Mutating a minibinder against a DUF4145 domain-containing protein

The target is a DUF4145 domain-containing protein from Gammaproteobacteria.

Target sequence: MNQVDFKDLLLSKSDIESVIYTHIHIEHLVVNFLENSLPEPSHLKPMRLDYFSRVNLALALGIASDLKAPLISLGKMRNDFAHNLGQSIDKNRINNFYGSFSSEHRQKIHKLAHDLGVFGLDEGVNWKDMEPKSKFSLCCISLFYFVRFSVLEQSHSQKL

Starting binder sequence: MLTPEEKLDFYAAIFDSGSENMKDVLEAIEVVSDATEQKGELSPELEEKVNKLYELIKKKLFS

Structure prediction before any mutation:
């Protein structure tokens, strides 16, 4: 998987593309985690689990519980865009998504905004000064990596 | 072009030197994730480097 492509591609996408792109990649992480965590994962495919069911199963298998709220919020946003084509992401949706993160995660998102000069910004910026689209993109990037780290954390724990 | 082992060493050295840069933390997550997604067993030396970088990332994210 090309990690640079995820964040570079995300920053160039429209609001709808960003939600769908992020959802696809995070669901792929969740599916792979489920497949690697179960003794007989071939039984998952016949169940035809939706995204929300996959998230709940991943949580039951040890994914960090403070990621539940942002993962659910992402799925709801994807569903809303599927029903309301042409919608843009307004400040309320961004605030709700941002607010679904834990306070510890929000602190890391703010630090990433400051440190982000390589992700297509000339310089890092304070979170409060960022445009709504950039705030949304940064939350999506952060969620992807928080989930990826939670998968690592669970895998590392299982080896003990 | 760095090898997987060189990338592990690179980010471990950056964090051992005290870097707090979150961009580097995200890149290090990718490096550790890529190393652990290999289907075969890692050599003991490579696994130790993966575990070291993992623990350094954990400290940056949660401490």

All structures and effects on binding are computed predictions, not measurements.

1. What happens if the binder takes Met22 to Tyr, Asp34 to Glu, Thr36 to Arg and Leu61 to Ile? On the target, the old residues respectively meet the Lys111/Leu112/Asp115 patch, Arg148, Leu152 and Phe149. Result: predicted affinity decreases sharply. No reliable binding arrangement emerges, and no one mutation can be blamed.

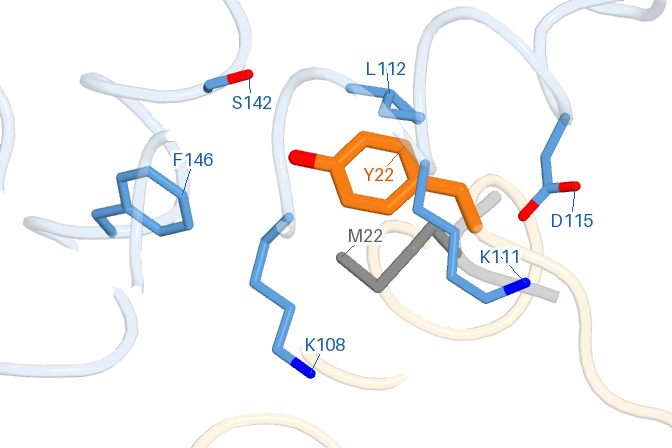
Met22 to Tyr, overlaid on the earlier pose near target Lys111, Leu112 and Asp115, with the old side chain gray, the new one orange and target residues blue. Here and below, any dashes link polar atoms that lie close in one sampled model; the description keeps to bonds found in a majority of the models.

2. What about Lys23 to Met, Leu26 to Gln, Asp34 to Ser and Glu55 to Gly? In binder helix 2, Leu26 rests against target Leu112 and Tyr145, and Asp34 pairs with target Arg148; the other two only graze the target. Result: this mutant is a far poorer predicted binder. Its placement is uncertain, though a polar amide may suit the hydrophobic site at position 26 badly.

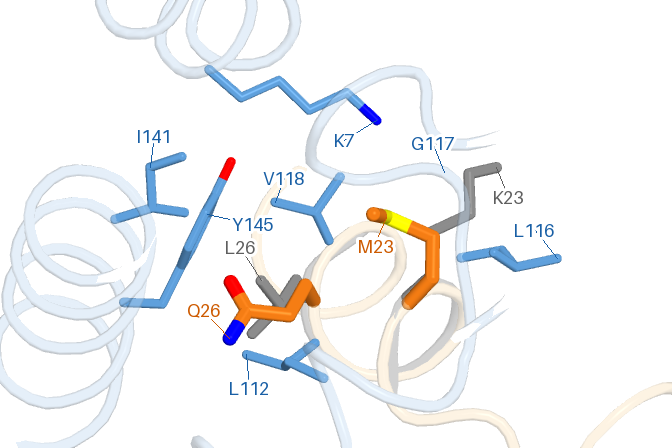
Leu26 to Gln and Lys23 to Met, near target Leu112, Leu116 and Tyr145.

3. Asn51, in binder helix 3, brushes target His156. What does Asn51 to Asp do? Result: it is predicted to strengthen binding, and this mutant becomes the running best. Aspartate settles against His156, perhaps because a carboxylate partners the histidine ring better than a neutral amide of similar size.

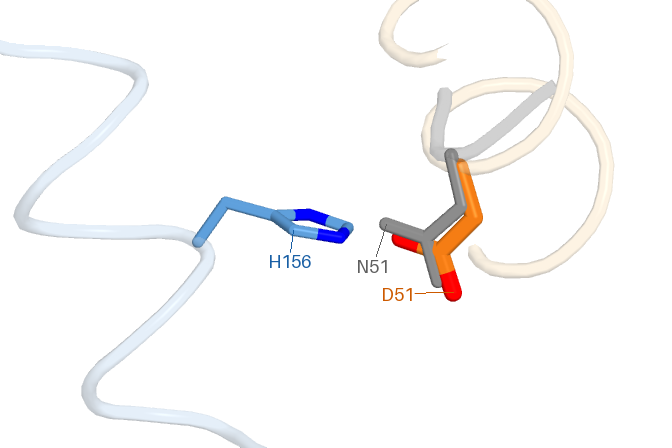
Asn51 to Asp, beside target His156.

4. How do Glu20 to Gln and Glu27 to Arg fare? The binder's loop residue Glu20 has a backbone hydrogen bond with target Lys111, while Glu27 now lacks a steady partner. Result: predicted affinity decreases. The backbone bond survives and Arg27 skims target Gln3, so the contacts leave the decline unexplained.

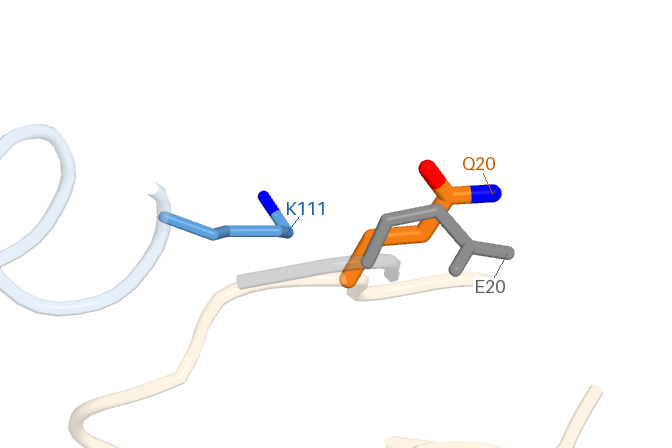
Glu20 to Gln, beside target Lys111.

5. Binder Glu30 lies against target Tyr145 and forms a salt bridge with Arg148, while binder Leu61 touches target Phe149. What follows from Glu30 to Leu with Leu61 to Ile? Result: the pair is predicted to be strongly deleterious, with no dependable pose. Leucine cannot form the salt bridge, which may contribute, as may isoleucine's different branching.

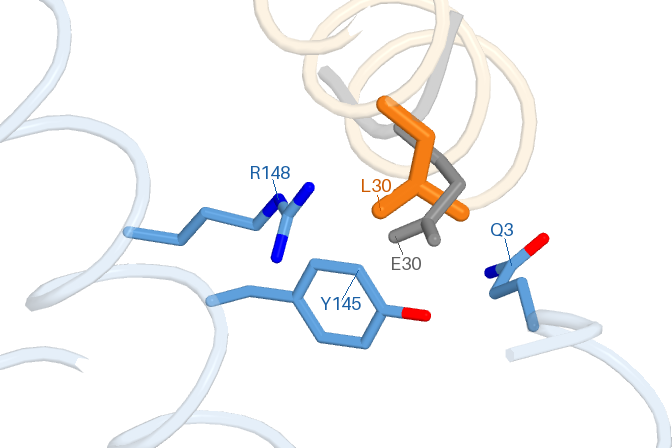
Glu30 to Leu, near target Gln3, Tyr145 and Arg148.

6. What if we combine Met22 to Leu, Glu30 to Arg, Tyr54 to Glu and Leu61 to Ile? Three of these positions are familiar; Tyr54, in binder helix 3, covers target Phe149, Leu152, Glu153 and His156. Result: binding is predicted to weaken greatly. The complex is unresolved, but like charges might repel, binder Arg30 against target Arg148 and binder Glu54 against target Glu153.

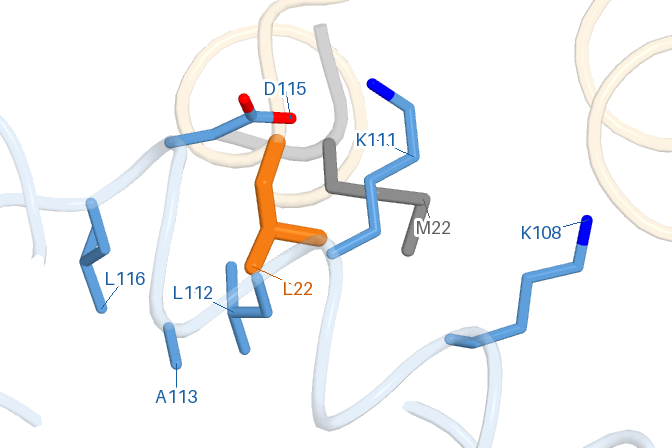
Met22 to Leu, overlaid on the earlier pose near target Lys108, Lys111, Leu112 and Asp115.

7. Binder Lys58 and Leu61 both lean on target Phe149. How does that site respond to Lys58 to Trp and Leu61 to Asn? Result: predicted affinity decreases steeply, and the binder cannot be placed reliably. Asparagine may be too polar for this aromatic surface, or tryptophan too bulky.

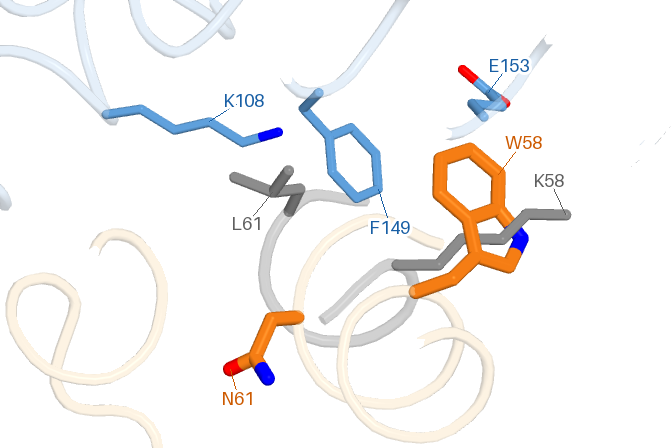
Leu61 to Asn and Lys58 to Trp, near target Lys108, Phe149 and Glu153.

8. What would you expect from Leu26 to Ile, Glu30 to Arg, Ser33 to Gly and Asp51 to Glu? The first two positions share target Tyr145, Ser33 hydrogen-bonds to target Arg148, and Asp51 meets target His156. Result: we get a much poorer predicted binder, without a trustworthy pose. Charge reversal at position 30 is again a suspect, and glycine may loosen helix 2.

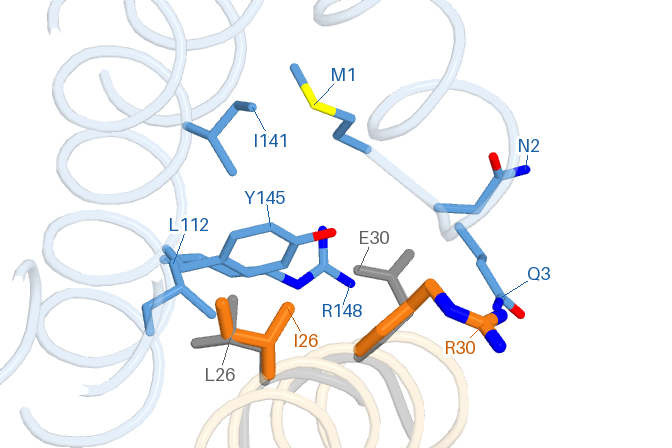
Glu30 to Arg and Leu26 to Ile, near target Leu112, Tyr145 and Arg148.

9. Ser33 to Ala and Tyr54 to Phe each remove a hydroxyl. What happens, given the serine's bond to target Arg148 and the tyrosine's seat by target Phe149? Result: the pair is predicted to be beneficial and is carried forward. Ala33 meets target Leu152, Phe54 keeps the tyrosine's partners, and binder Lys58 gains a salt bridge with target Glu153, although binder Asp34 loses its own with Arg148. Alanine's preference for helices and a more hydrophobic face may both help.

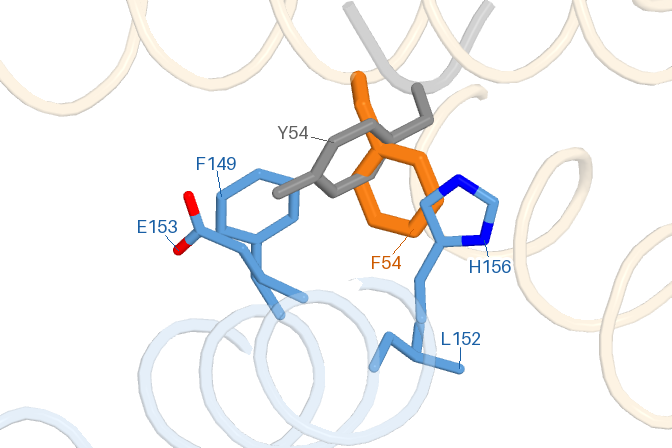
Tyr54 to Phe, among target Phe149, Leu152, Glu153 and His156.

10. What comes of Glu30 to Gln, Glu37 to Asp, Lys39 to Arg and Leu61 to Tyr? Both glutamates pair with target Arg148, Lys39 sits unengaged in a loop, and Leu61 now touches target Phe146 and Phe149. Result: predicted affinity decreases markedly. Gln30 hydrogen-bonds to Arg148 and Tyr61 reaches target Lys108, but the shorter Asp37 loses contact. Giving up both salt bridges is a plausible cause.

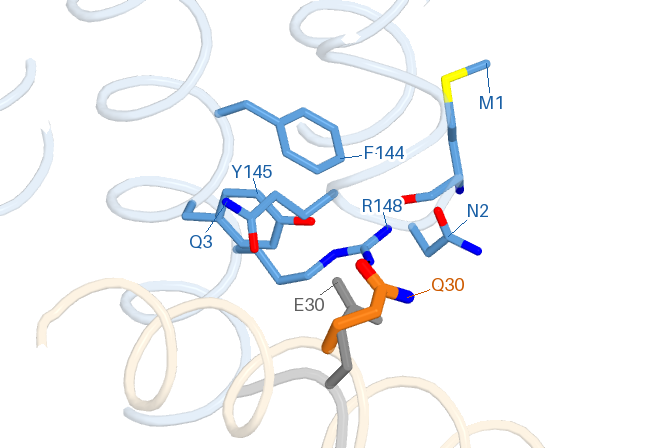
Glu30 to Gln, near target Gln3, Tyr145 and Arg148.

11. How about Lys23 to Thr, Glu27 to Asp, Glu30 to Leu and Phe54 to Met? Their target neighbors include Leu116, Gln3, Arg148 and Phe149, respectively. Result: the set is predicted to weaken binding substantially. Asp27 gains a hydrogen bond to Gln3, but Leu30 abandons Arg148 and Met54 misses Phe149, losses that probably outweigh the gain.

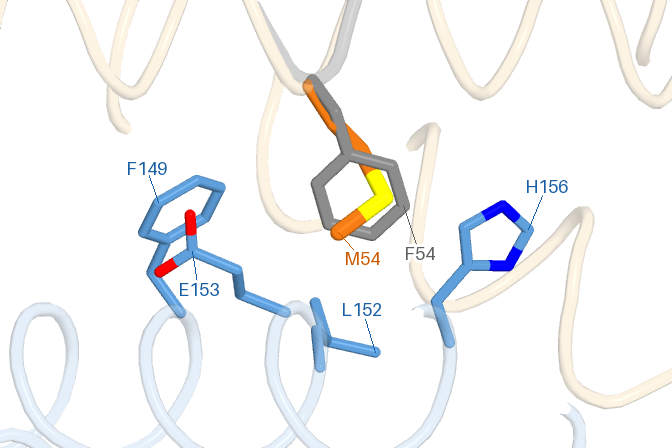
Phe54 to Met, among target Phe149, Leu152, Glu153 and His156.

12. Binder Leu26 touches target Leu112 and Tyr145, and binder Leu61 touches target Phe146 and Phe149. What if both turn aromatic, Leu26 to Phe and Leu61 to Tyr? Result: the change is predicted to be roughly neutral, so the running best stands. Phe26 adds target Ser142 and Phe146, while Tyr61 trades the leucine's packing for a backbone hydrogen bond with target Lys108. Gains and losses may cancel.

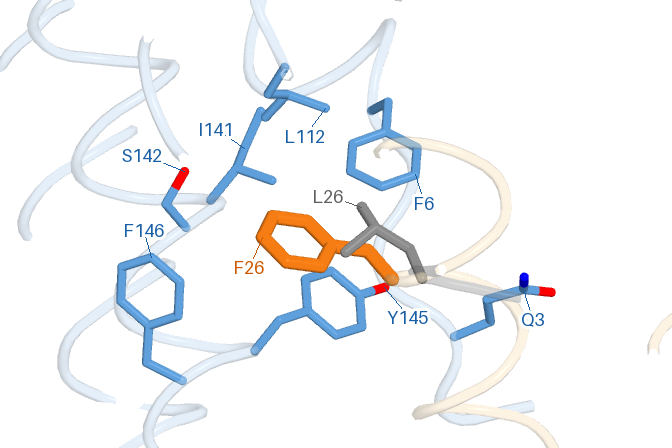
Leu26 to Phe, among target Leu112, Ser142, Tyr145 and Phe146.

13. What does Glu30 to Gln do alone? The glutamate touches target Gln3 and Tyr145 besides pairing with Arg148. Result: this mutant is a poorer predicted binder. Gln30 makes only glancing contact with Tyr145 and Arg148. Since the two side chains are similar in size, the charge seems to matter in this background.

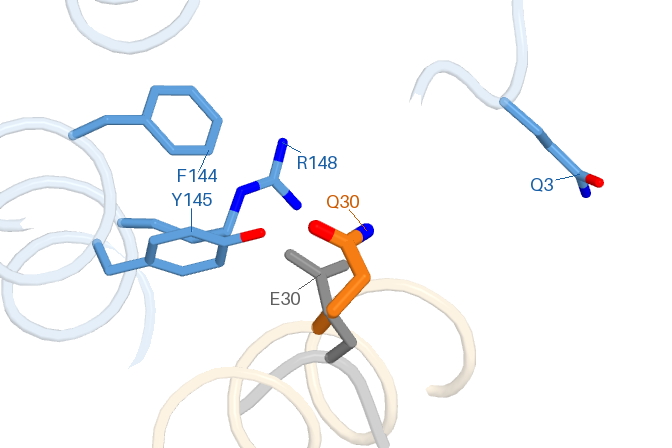
Glu30 to Gln, beside target Gln3, Phe144, Tyr145 and Arg148.

14. Where do Ile29 to Arg, Glu30 to Asp, Ala33 to Val and Phe62 to Met lead? Ile29 nestles among target Tyr145, Arg148 and Phe149; the others meet target Arg148, Leu152 and Phe149, respectively. Result: they are predicted to be highly deleterious, leaving no credible pose. One possibility is that arginine fits poorly in a largely hydrophobic site beside another arginine.

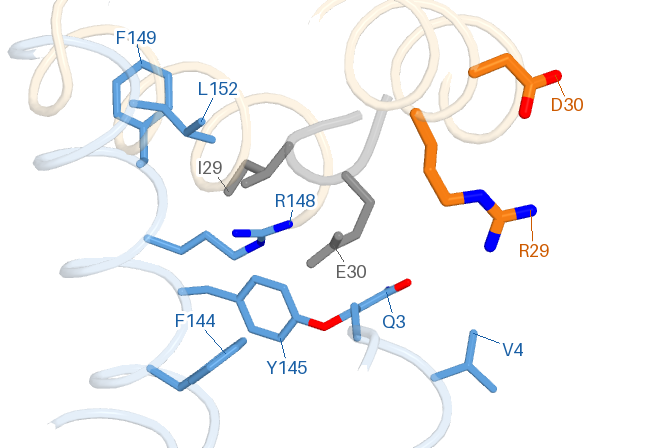
Glu30 to Asp and Ile29 to Arg, overlaid on the earlier pose near target Tyr145, Arg148 and Phe149.

15. Binder Thr36 skirts target Leu152, His156 and Lys159, while binder Leu61 still meets target Phe146 and Phe149. What do Thr36 to Lys and Leu61 to Tyr bring? Result: predicted affinity decreases. Lys36 stays peripheral, and Tyr61 leaves the phenylalanines for target Lys108, possibly sacrificing hydrophobic packing for little return.

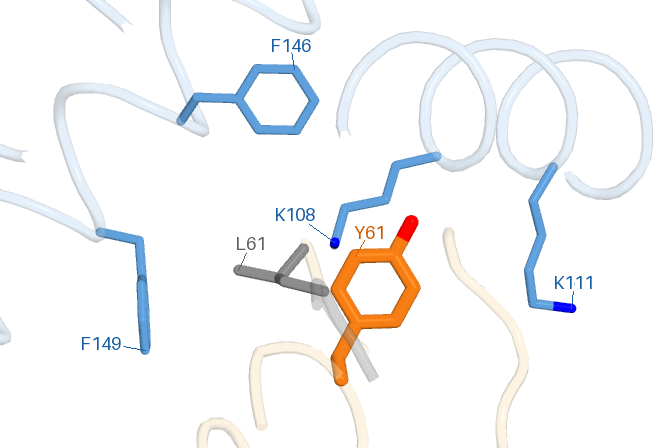
Leu61 to Tyr, near target Lys108, Phe146 and Phe149.

16. And if Glu30 to Gln accompanies Leu61 to Tyr, altering partners of target Arg148 and Phe149 together? Result: binding is predicted to weaken severely, and no clear pose remains. The drop exceeds that of mutant 13, suggesting that tyrosine adds a cost here.

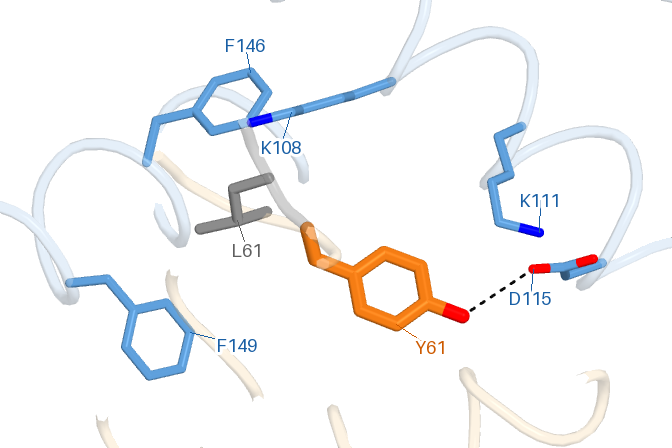
Leu61 to Tyr, beside target Lys108, Lys111, Phe146 and Phe149.

17. What of Leu26 to Phe, Glu30 to Gln, Lys39 to Glu and Leu61 to Tyr? Lys39 has no steady partner, while the others meet target Leu112, Arg148 and Phe149, respectively. Result: predicted affinity increases, and all four enter the running best. Phe26 again reaches target Ser142 and Phe146, and Gln30 hydrogen-bonds to Arg148. Tyr61 retains target Phe146 and Phe149 while hydrogen-bonding with His105 and Lys108. Only Phe26 and Glu39 separate this mutant from mutant 16, so context evidently matters. The rings may fit cooperatively, or Glu39, still without a partner, may act through its charge.

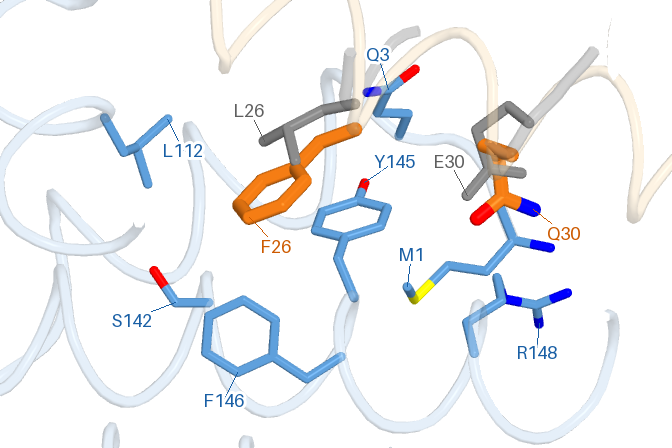
Leu26 to Phe and Glu30 to Gln, near target Leu112, Ser142, Tyr145, Phe146 and Arg148.

18. Phe10, in binder helix 1, has no steady target contact, whereas Phe26 lies among target Leu112, Ser142, Tyr145 and Phe146. What follows from Phe10 to Tyr and Phe26 to Tyr? Result: this mutant is a better predicted binder, and both mutations are kept. Tyr26 hydrogen-bonds to Ser142 and also touches target Phe6, while Tyr10 stays unengaged. A hydroxyl finding a polar partner makes position 26 the likelier contributor, though neither mutation is tested alone.

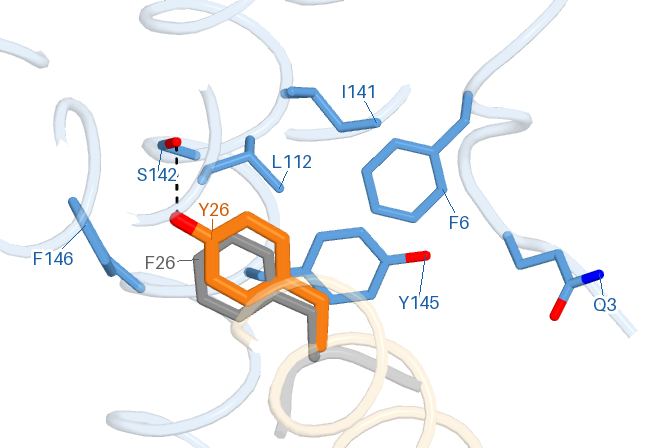
Phe26 to Tyr, among target Phe6, Leu112, Ser142, Tyr145 and Phe146.

Mutant 18 is the overall best, a far better predicted binder than the start, with a confidently modelled interface. It carries Phe10 to Tyr, Leu26 to Tyr, Glu30 to Gln, Ser33 to Ala, Lys39 to Glu, Asn51 to Asp, Tyr54 to Phe and Leu61 to Tyr.

Final binder sequence: MLTPEEKLDYYAAIFDSGSENMKDVYEAIQVVADATEQEGELSPELEEKVDKLFELIKKKYFS

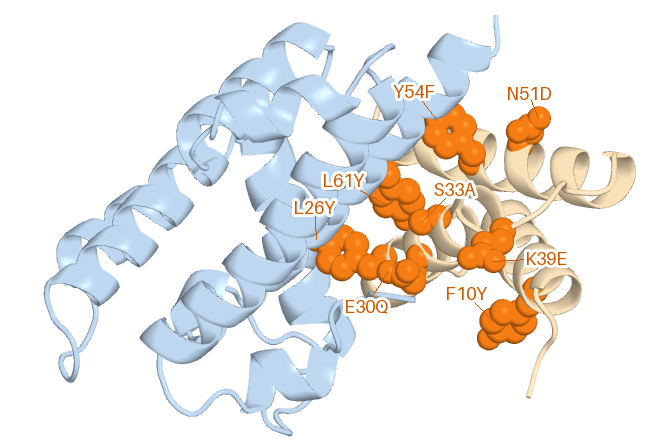
The final complex, with the target pale blue, the binder pale orange and side chains that differ from the start as orange spheres.

What, then, does this target want? The predictions favor a hydrophobic face on binder helices 2 and 3, covering target Leu112, Tyr145, Phe146, Phe149 and Leu152. The binder supplies it through Met22, Ile29, Val32, a small Ala33, an aromatic Phe54 and Ile57, with Phe62 just beyond. At position 26, they favor a ring whose hydroxyl can reach target Ser142.

Around that face, they favor complementary polar partners: binder Glu37 for target Arg148, binder Asp51 for target His156, and binder Lys58 for target Glu153. Binder Gln30 and Tyr61 are part of a predicted gain only alongside an aromatic residue 26 and Glu39; otherwise glutamate and leucine fare better there.

The predictions argue against placing arginine near target Arg148, stripping that residue of its acidic partners, or losing the ring at binder position 54, although these warnings come from mutants with several changes at once.